The target was an IclR-type helix-turn-helix domain protein from Enterobacterales, and the binder was a nanobody of 117 residues.

Target sequence: MYVTPTPAPFTSPNDSERTNLATILNTVDLRATAPRINVLHYLNTTDIPVTAEMVSRCVDLPLSTAYRTLTALEVTRLAGVTFGRGDVTRWFRFTPDTPQHCPACGQSLYGEYA

Starting nanobody: QVQLQESGGGLVQAGGSLRLSCAASGSTSSIYMMGWYRQAPGKQRELVAVILGGGTKYADSVKGRFTISRDNAKNTVYLQMDSLRPEDTAVYYCNAWDDDDEDLEYWGQGTQVTVSS

Computed backbone of the complex, before any changes:
């Protein structure tokens, strides 16, 4: 039996990282709120795709806020989605260099419109 | 404060089409994301589609059949529903989020869509 890897704990962005994240958010016409900065940073630093419940717990956000933030990042293509075992939605940091498959689980990381 | 008004629901035979509209009025300049949810009797409300700028997201059950679009000049979002199935029967709710205050989430009153077999 293979145990699913646990995501890395959240570490707050430093000032330089925060400035870069704010710029990225502004480029897609999103105001750089603390939840958006912290969730985008978490997606940059985690090794595996994460659920909204993981984001809520690790970033210390209400679950509804985690969902709204992840949805906004997904629609603006700063985050992508994949489905883990049991069809649970998971988000990951999406960039032009994002591999087509998750290195940890092998699932497709493309196809939000496929 | 923002008010959302849905229209375009009704009764349609399976395989038919409907176009839902949702007009936003009031202080709409900071609304960043709009969408459609639906709730069938005895089920939880579920996401159908959302739009932000030019980006969209759809529930898997409606991909290829439903299309969300937005007319920013009219502050109106649309849901074109094609190839309707009886399982699409639900109350459809328009939803919007305000960028100025993450606690401000707006909902319409809902419009009934009924698809007969």

Residues are numbered sequentially along each chain, without antibody conventions. Every structure and binding outcome here was computed, and none was measured.

The site consisted of helices and an adjoining loop. The starting nanobody set Leu52 of CDR2 against the target's Leu30, Ala72, Val75 and Thr76, and paired Lys57 with target Glu74. From CDR1, Tyr32 lay against target Leu30 and Arg36, and Met33 against Thr71. CDR3 met target Arg31, Arg36 and Arg68. This design was the first reference, and each mutant was built from and compared with the best design so far.

The first mutant combined Met33 to Leu, Leu52 to Met and Gly55 to Arg, and was predicted to bind less strongly than the reference. No reliable complex emerged. The side chains resting on target Thr71 and around Ala72 had both been reshaped, and a charge had arrived beside Val75, so the cause could not be singled out.

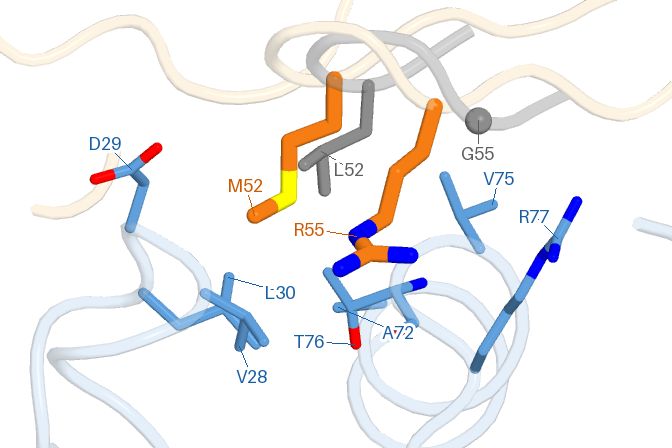
Leu52 to Met and Gly55 to Arg near target Leu30, Ala72 and Val75, with old side chains gray, new ones orange and target residues blue. Dashes in these pictures mark polar contacts in a single prediction; the description keeps to bonds found in a majority of the models.

For Val50 to Met, Gly55 to Asp and Asp101 to Glu, the prediction was a large gain. In CDR2, the longer Met50 rested on target Thr71 and Asp55 on Val75, where their predecessors had only grazed the surface. Glu101 in CDR3 made no lasting contact. Trp97 added packing on target Tyr67 and Thr71, and Asp99 a salt bridge to Arg31, although Met33 left Thr71 and Leu52 left Thr76. Fuller coverage of the helix plausibly helped, and this mutant became the reference.

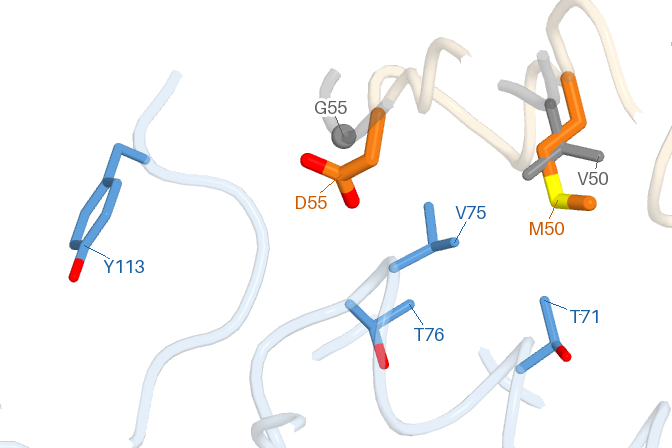
Val50 to Met and Gly55 to Asp beside target Thr71 and Val75.

The binder was next altered by Leu52 to Val, Asp55 to Ala and Asp99 to Ser. Its predicted grip loosened greatly, and no dependable pose was found. The shorter CDR2 side chains offered less to target Ala72 and Val75, and serine lacked the charge with which Asp99 had held Arg31 and Arg36.

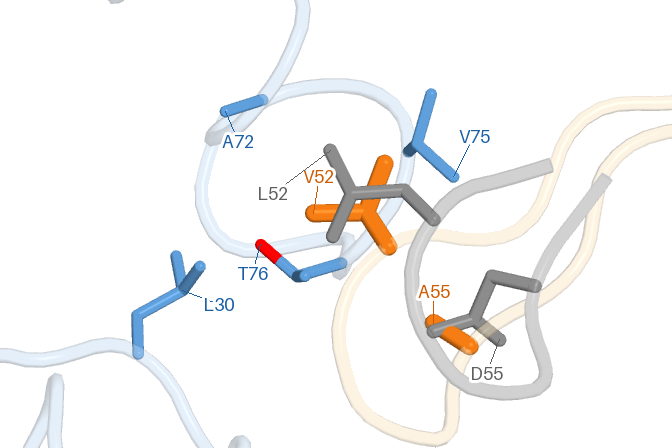
Leu52 to Val and Asp55 to Ala near target Ala72 and Val75.

A mutant with Met50 to Val and Trp97 to Arg was expected to bind far less strongly, and its placement was uncertain. Valine withdrew the longer reach toward target Thr71. In CDR3, a broad ring that had covered target Tyr67, Arg68 and Thr71 gave way to a positive charge, which Arg68 may have repelled.

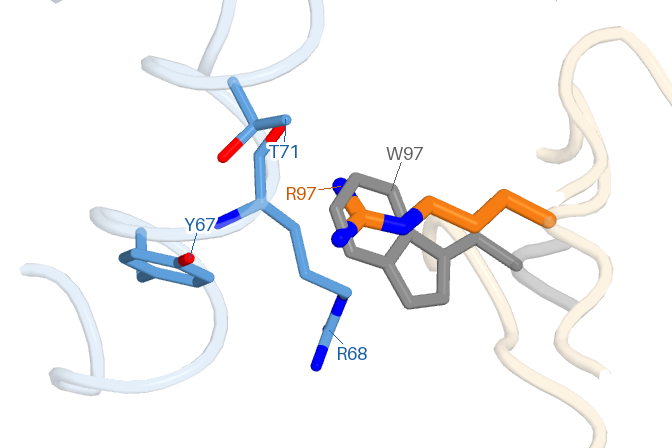
Trp97 to Arg beside target Tyr67, Arg68 and Thr71.

Asp55 to Glu with Thr56 to Gln, both in CDR2, gave a predicted gain. Glu55 stayed on target Val75, whereas Gln56 lost threonine's faint touch there. Leu52 gained packing on target Thr71, and Lys57 ceased packing on Glu74. These small shifts did not clearly explain the improvement. Both mutations were carried into the new reference.

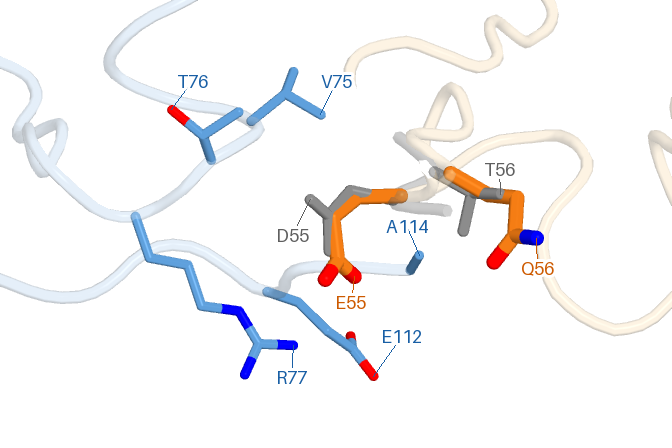
Asp55 to Glu and Thr56 to Gln near target Val75, Thr76 and Arg77.

With Gly54 to Phe and Glu55 to Gly in CDR2, the modelled grip became much looser. The new ring found no stable partner, and glycine surrendered most of the contact with target Val75. Leu52 left target Thr71 and Asp100 lost a backbone hydrogen bond to Arg31, while Tyr32 gained packing on Arg36 and Glu105 on Arg68. The loop had apparently given up a contact without gaining one of its own.

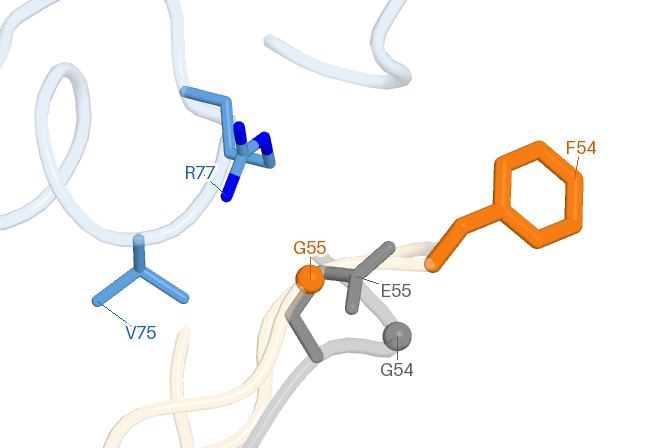
Gly54 to Phe and Glu55 to Gly near target Val75 and Arg77.

The mutant carrying Met50 to Ile, Leu52 to Ile and Tyr58 to Phe was predicted to bind about as strongly as the reference, which was retained. Ile52 covered target Thr71, Ala72 and Val75 as leucine had, Ile50 only brushed the helix, and position 58 stayed clear of the target. New packing of Tyr32 on target Arg36 and Asp99 on Thr33 may have offset the weaker contact at 50 and the loss of Asp100's bond to Arg31.

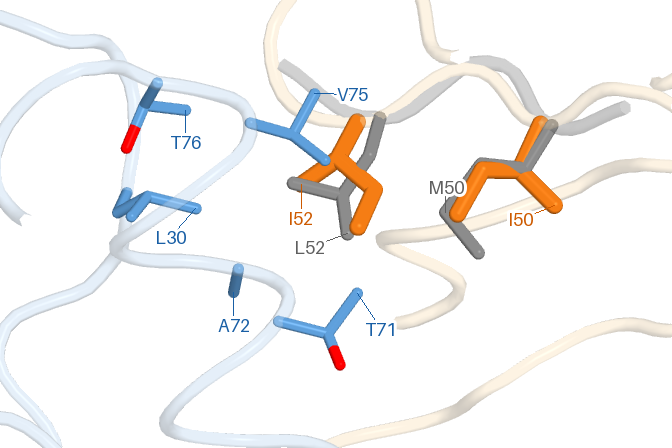
Met50 to Ile and Leu52 to Ile against target Thr71, Ala72 and Val75.

The computed verdict on Met50 to Ile, Gly54 to Phe and Glu55 to Gly was a large loss, with no credible pose. Isoleucine at 50 thus failed to rescue the Phe54 and Gly55 pair, perhaps because packing on target Thr71 and Val75 was being thinned at once.

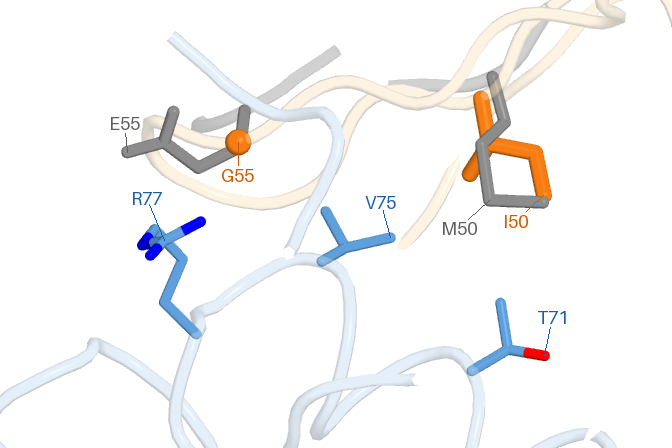
Met50 to Ile and Glu55 to Gly near target Thr71 and Val75.

Gly53 to Phe, Glu55 to Pro and Asp103 to Gln loosened the predicted grip. Phe53 reached target Asp29, Pro55 lay on Val75 and Thr76, and Met33 and Met50 gained helix contacts. However, Leu52 lost Thr71, Ala72 and Val75, and the neutral Gln103 in CDR3 gave up aspartate's salt bridge and backbone hydrogen bond to target Arg68. The new packing seemed a poor exchange for these.

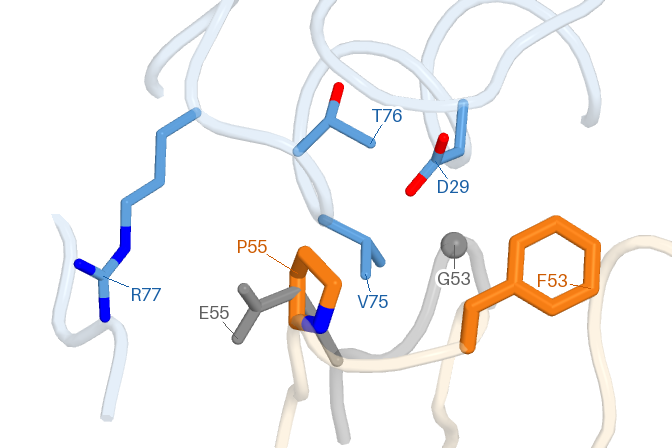
Gly53 to Phe and Glu55 to Pro near target Asp29, Val75 and Thr76.

Binding was computed to be far weaker for Gln56 to Ile, Asp99 to Trp and Leu104 to Gln, and no trustworthy complex formed. Gln56 and Leu104 had had little or no contact with the target. Suspicion therefore fell on position 99, where a bulky neutral ring replaced the carboxylate serving target Arg31 and Arg36.

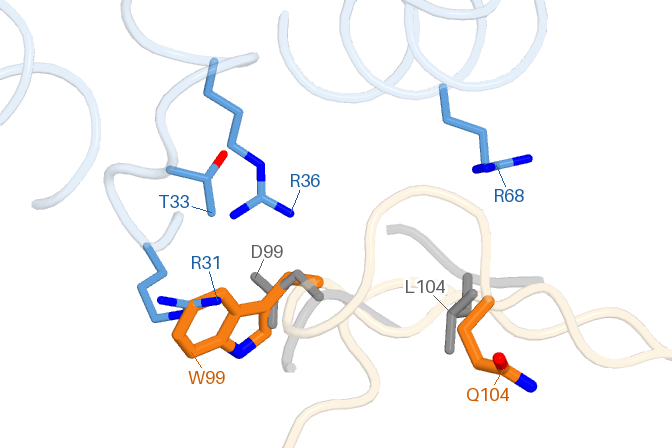
Asp99 to Trp and Leu104 to Gln, laid onto the reference pose near target Arg31, Arg36 and Arg68.

For Leu52 to Ile, Gly54 to Phe and Glu55 to Gly, the prediction was a gain. Ile52 kept target Thr71, Ala72 and Val75, while Phe54 now lay across Thr27, Val28 and Asp29 and formed a main-chain hydrogen bond with Val28. Gly55 only skimmed the helix. Met50 added target Val75 and Tyr32 added Arg36, although Asp100 lost its bond to Arg31.

The same mutations at 54 and 55 had fared badly with Leu52, so isoleucine made the difference in this setting. Its branch near the backbone may have positioned the loop so that the ring could land. This mutant became the reference.

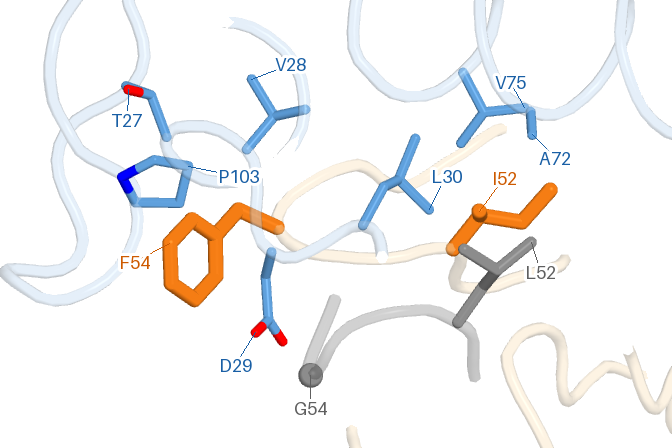
Leu52 to Ile and Gly54 to Phe near target Thr27, Val28, Asp29, Ala72 and Val75.

After Ile52 to Arg, Gly55 to Lys and Asp99 to Pro, the expected grip was far looser and the pose unresolved. Positive charges now faced the largely nonpolar patch around target Ala72 and Val75. Proline could not pair with target Arg31 or Arg36 and would also have constrained CDR3.

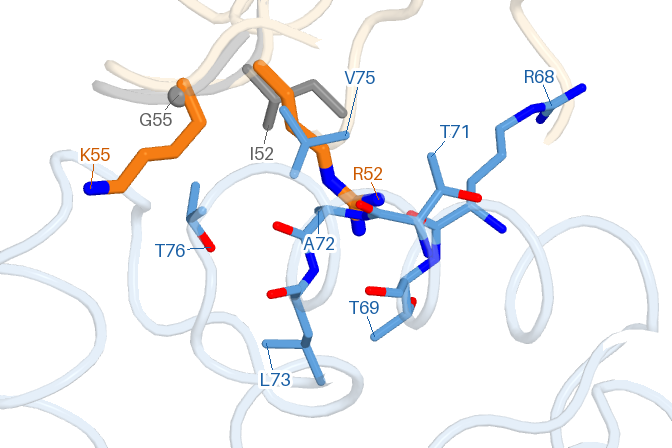
Ile52 to Arg and Gly55 to Lys, laid onto the reference pose near target Thr71, Ala72 and Val75.

A mutant with Tyr32 to Phe, Gly53 to Arg and Phe54 to Trp was predicted to bind much less strongly and could not be placed reliably. The ring on target Arg36 had lost its hydroxyl, and the larger residues at 53 and 54 may have crowded the approach to Val28 and Asp29.

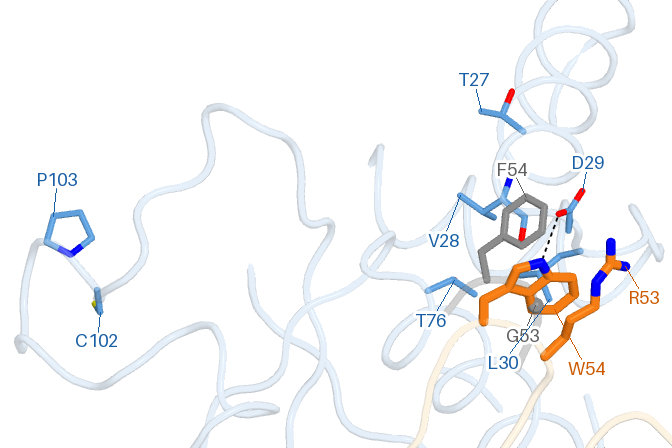
Gly53 to Arg and Phe54 to Trp near target Thr27, Val28 and Asp29.

Tyr32 to Phe, Ile52 to Leu and Phe54 to Arg registered a large predicted loss. Arg54 kept neither the ring's packing nor its hydrogen bond to target Val28. Leu52 shifted from Thr71 and Val75 toward Leu30 and Thr76, and Phe32 moved from Arg36 to Leu30. Met50 left target Val75 and Asp103 lost its hydrogen bond to Arg68. Packing gained by Met33 on target Ala72 and Lys57 on Glu74 apparently could not compensate.

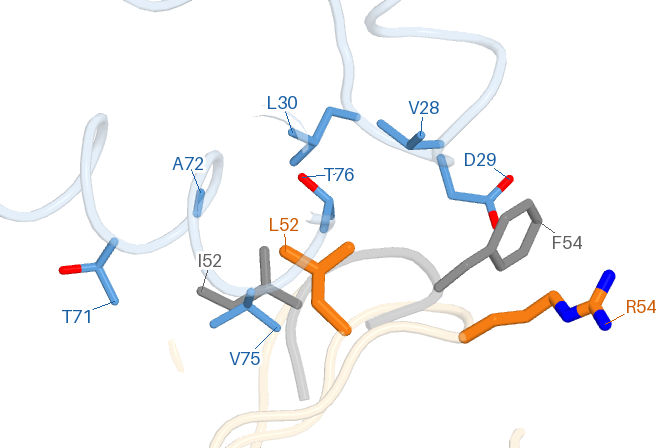
Ile52 to Leu and Phe54 to Arg near target Val28, Leu30, Ala72 and Thr76.

The binder was then altered by Gly53 to Pro, Phe54 to Glu and Glu105 to Leu. Its modelled grip slackened greatly, leaving no convincing pose. Proline restricted the CDR2 backbone, glutamate put an acid near target Asp29, and leucine removed a CDR3 salt bridge to Arg68. Any of these could have contributed.

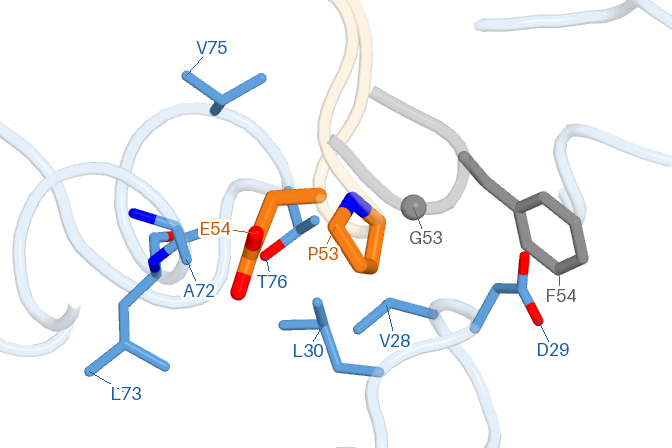
Gly53 to Pro and Phe54 to Glu, laid onto the reference pose near target Val28, Asp29 and Thr76.

With Gly55 to Phe and Asp99 to Tyr, binding was predicted to be far weaker, and the complex was ill defined. The ring at 55 added bulk beside target Val75. Tyrosine, like serine, tryptophan and proline before it, could not supply a negative charge to target Arg31 and Arg36, although none of these was tried alone.

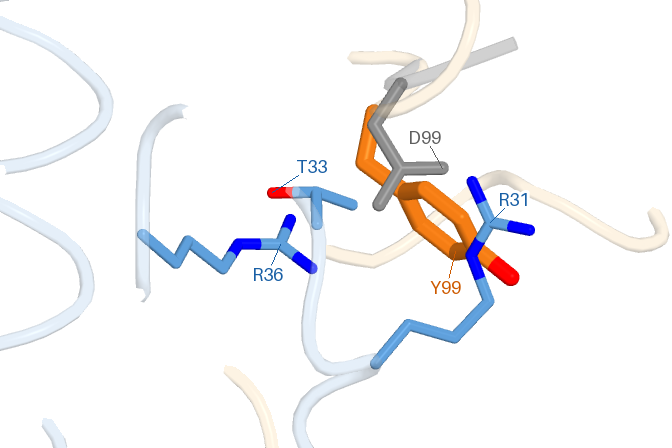
Asp99 to Tyr, laid onto the reference pose beside target Arg31, Thr33 and Arg36.

The computed result for Tyr32 to Phe with Gly53 to Ala was a large loss, again without a secure pose. Only a hydroxyl had been removed near target Arg36 and a methyl added near Val28, Asp29 and Thr76. The loop may have needed glycine's conformational freedom, but the contacts did not show which change mattered.

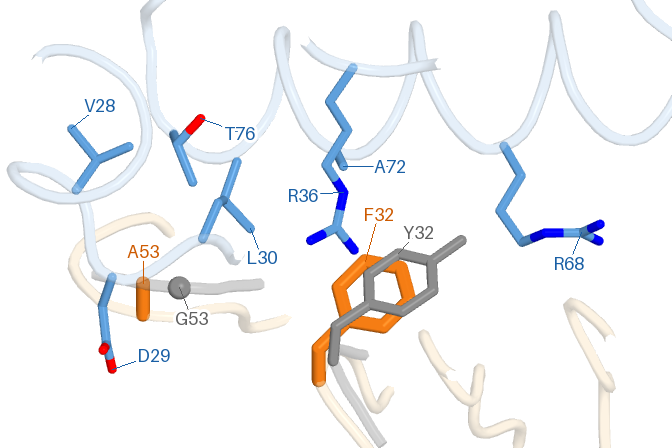
Tyr32 to Phe and Gly53 to Ala near target Val28, Asp29, Arg36 and Thr76.

Tyr32 to Phe, Phe54 to Gly and Trp97 to Arg left the predicted grip much looser. Gly54 kept the main-chain bond to target Val28 but lost the ring's packing. Arg97 no longer engaged target Arg68 or Thr71, and Phe32 moved from Arg36 to Arg68. Met50 left target Thr71, and Asp99 and Asp103 lost their backbone bonds to Arg31 and Arg68, respectively. The surviving bond and a new salt bridge from Asp100 to target Arg31 were evidently not enough.

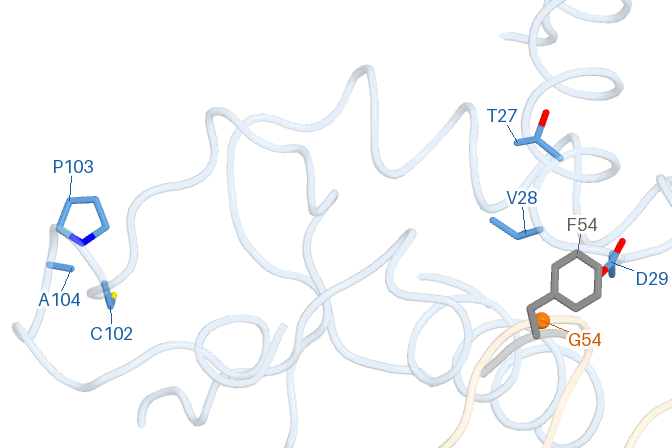
Phe54 to Gly beside target Thr27, Val28 and Asp29.

The mutant with Ile52 to Leu and Glu105 to Gln was expected to bind far less strongly, and yielded no reliable complex. Glutamine kept glutamate's size but lacked the charge for the salt bridge to target Arg68. Leucine restored the combination with Phe54 and Gly55 that had fared poorly earlier, so either mutation could have been responsible.

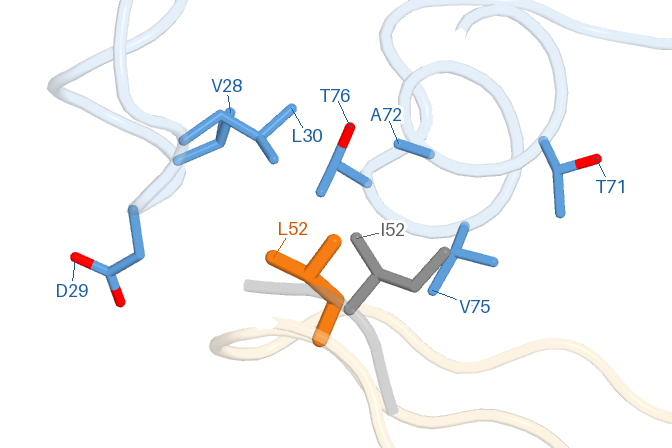
Ile52 to Leu near target Thr71, Ala72 and Val75.

The best design overall was therefore the reference established by Leu52 to Ile, Gly54 to Phe and Glu55 to Gly. It differed from the start by Val50 to Met, Leu52 to Ile, Gly54 to Phe, Thr56 to Gln and Asp101 to Glu. Its interface was modelled with confidence, and it was predicted to bind far more strongly than the starting nanobody.

Final nanobody: QVQLQESGGGLVQAGGSLRLSCAASGSTSSIYMMGWYRQAPGKQRELVAMIIGFGQKYADSVKGRFTISRDNAKNTVYLQMDSLRPEDTAVYYCNAWDDDEEDLEYWGQGTQVTVSS

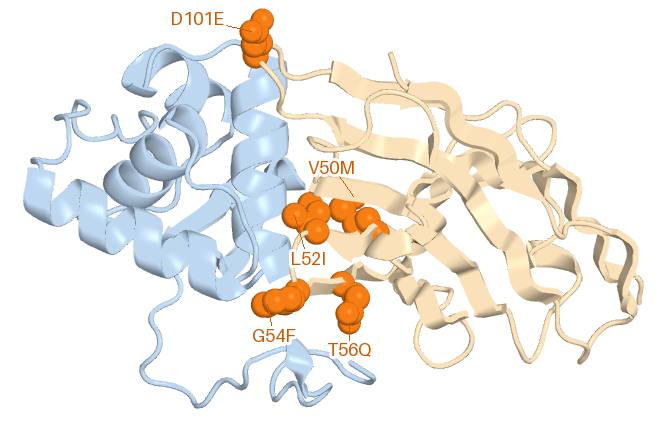
The final complex, with the target pale blue, the binder pale orange and side chains that differ from the start as orange spheres.

The predictions favored a binder that offered this target nonpolar packing from CDR2 and negative charge from CDR3. Met50 and Ile52 covered the helix at target Thr71 and Val75, with Ile52 also on Ala72. Phe54 covered target Thr27 to Asp29, but did so only alongside Ile52. Trp97 supplied a broad ring for target Arg68 and Thr71, Tyr32 rested on Arg36, and Lys57 paired with Glu74. Asp99 answered target Arg31 and Arg36, while Asp103 and Glu105 answered Arg68.

The predictions disfavored mutants that neutralized those acids, placed positive side chains at 52 to 55 or at 97, replaced Gly53 or Tyr32, or paired Phe54 with Leu52. Because mutations always came in groups, most of these preferences remained inferences about combinations.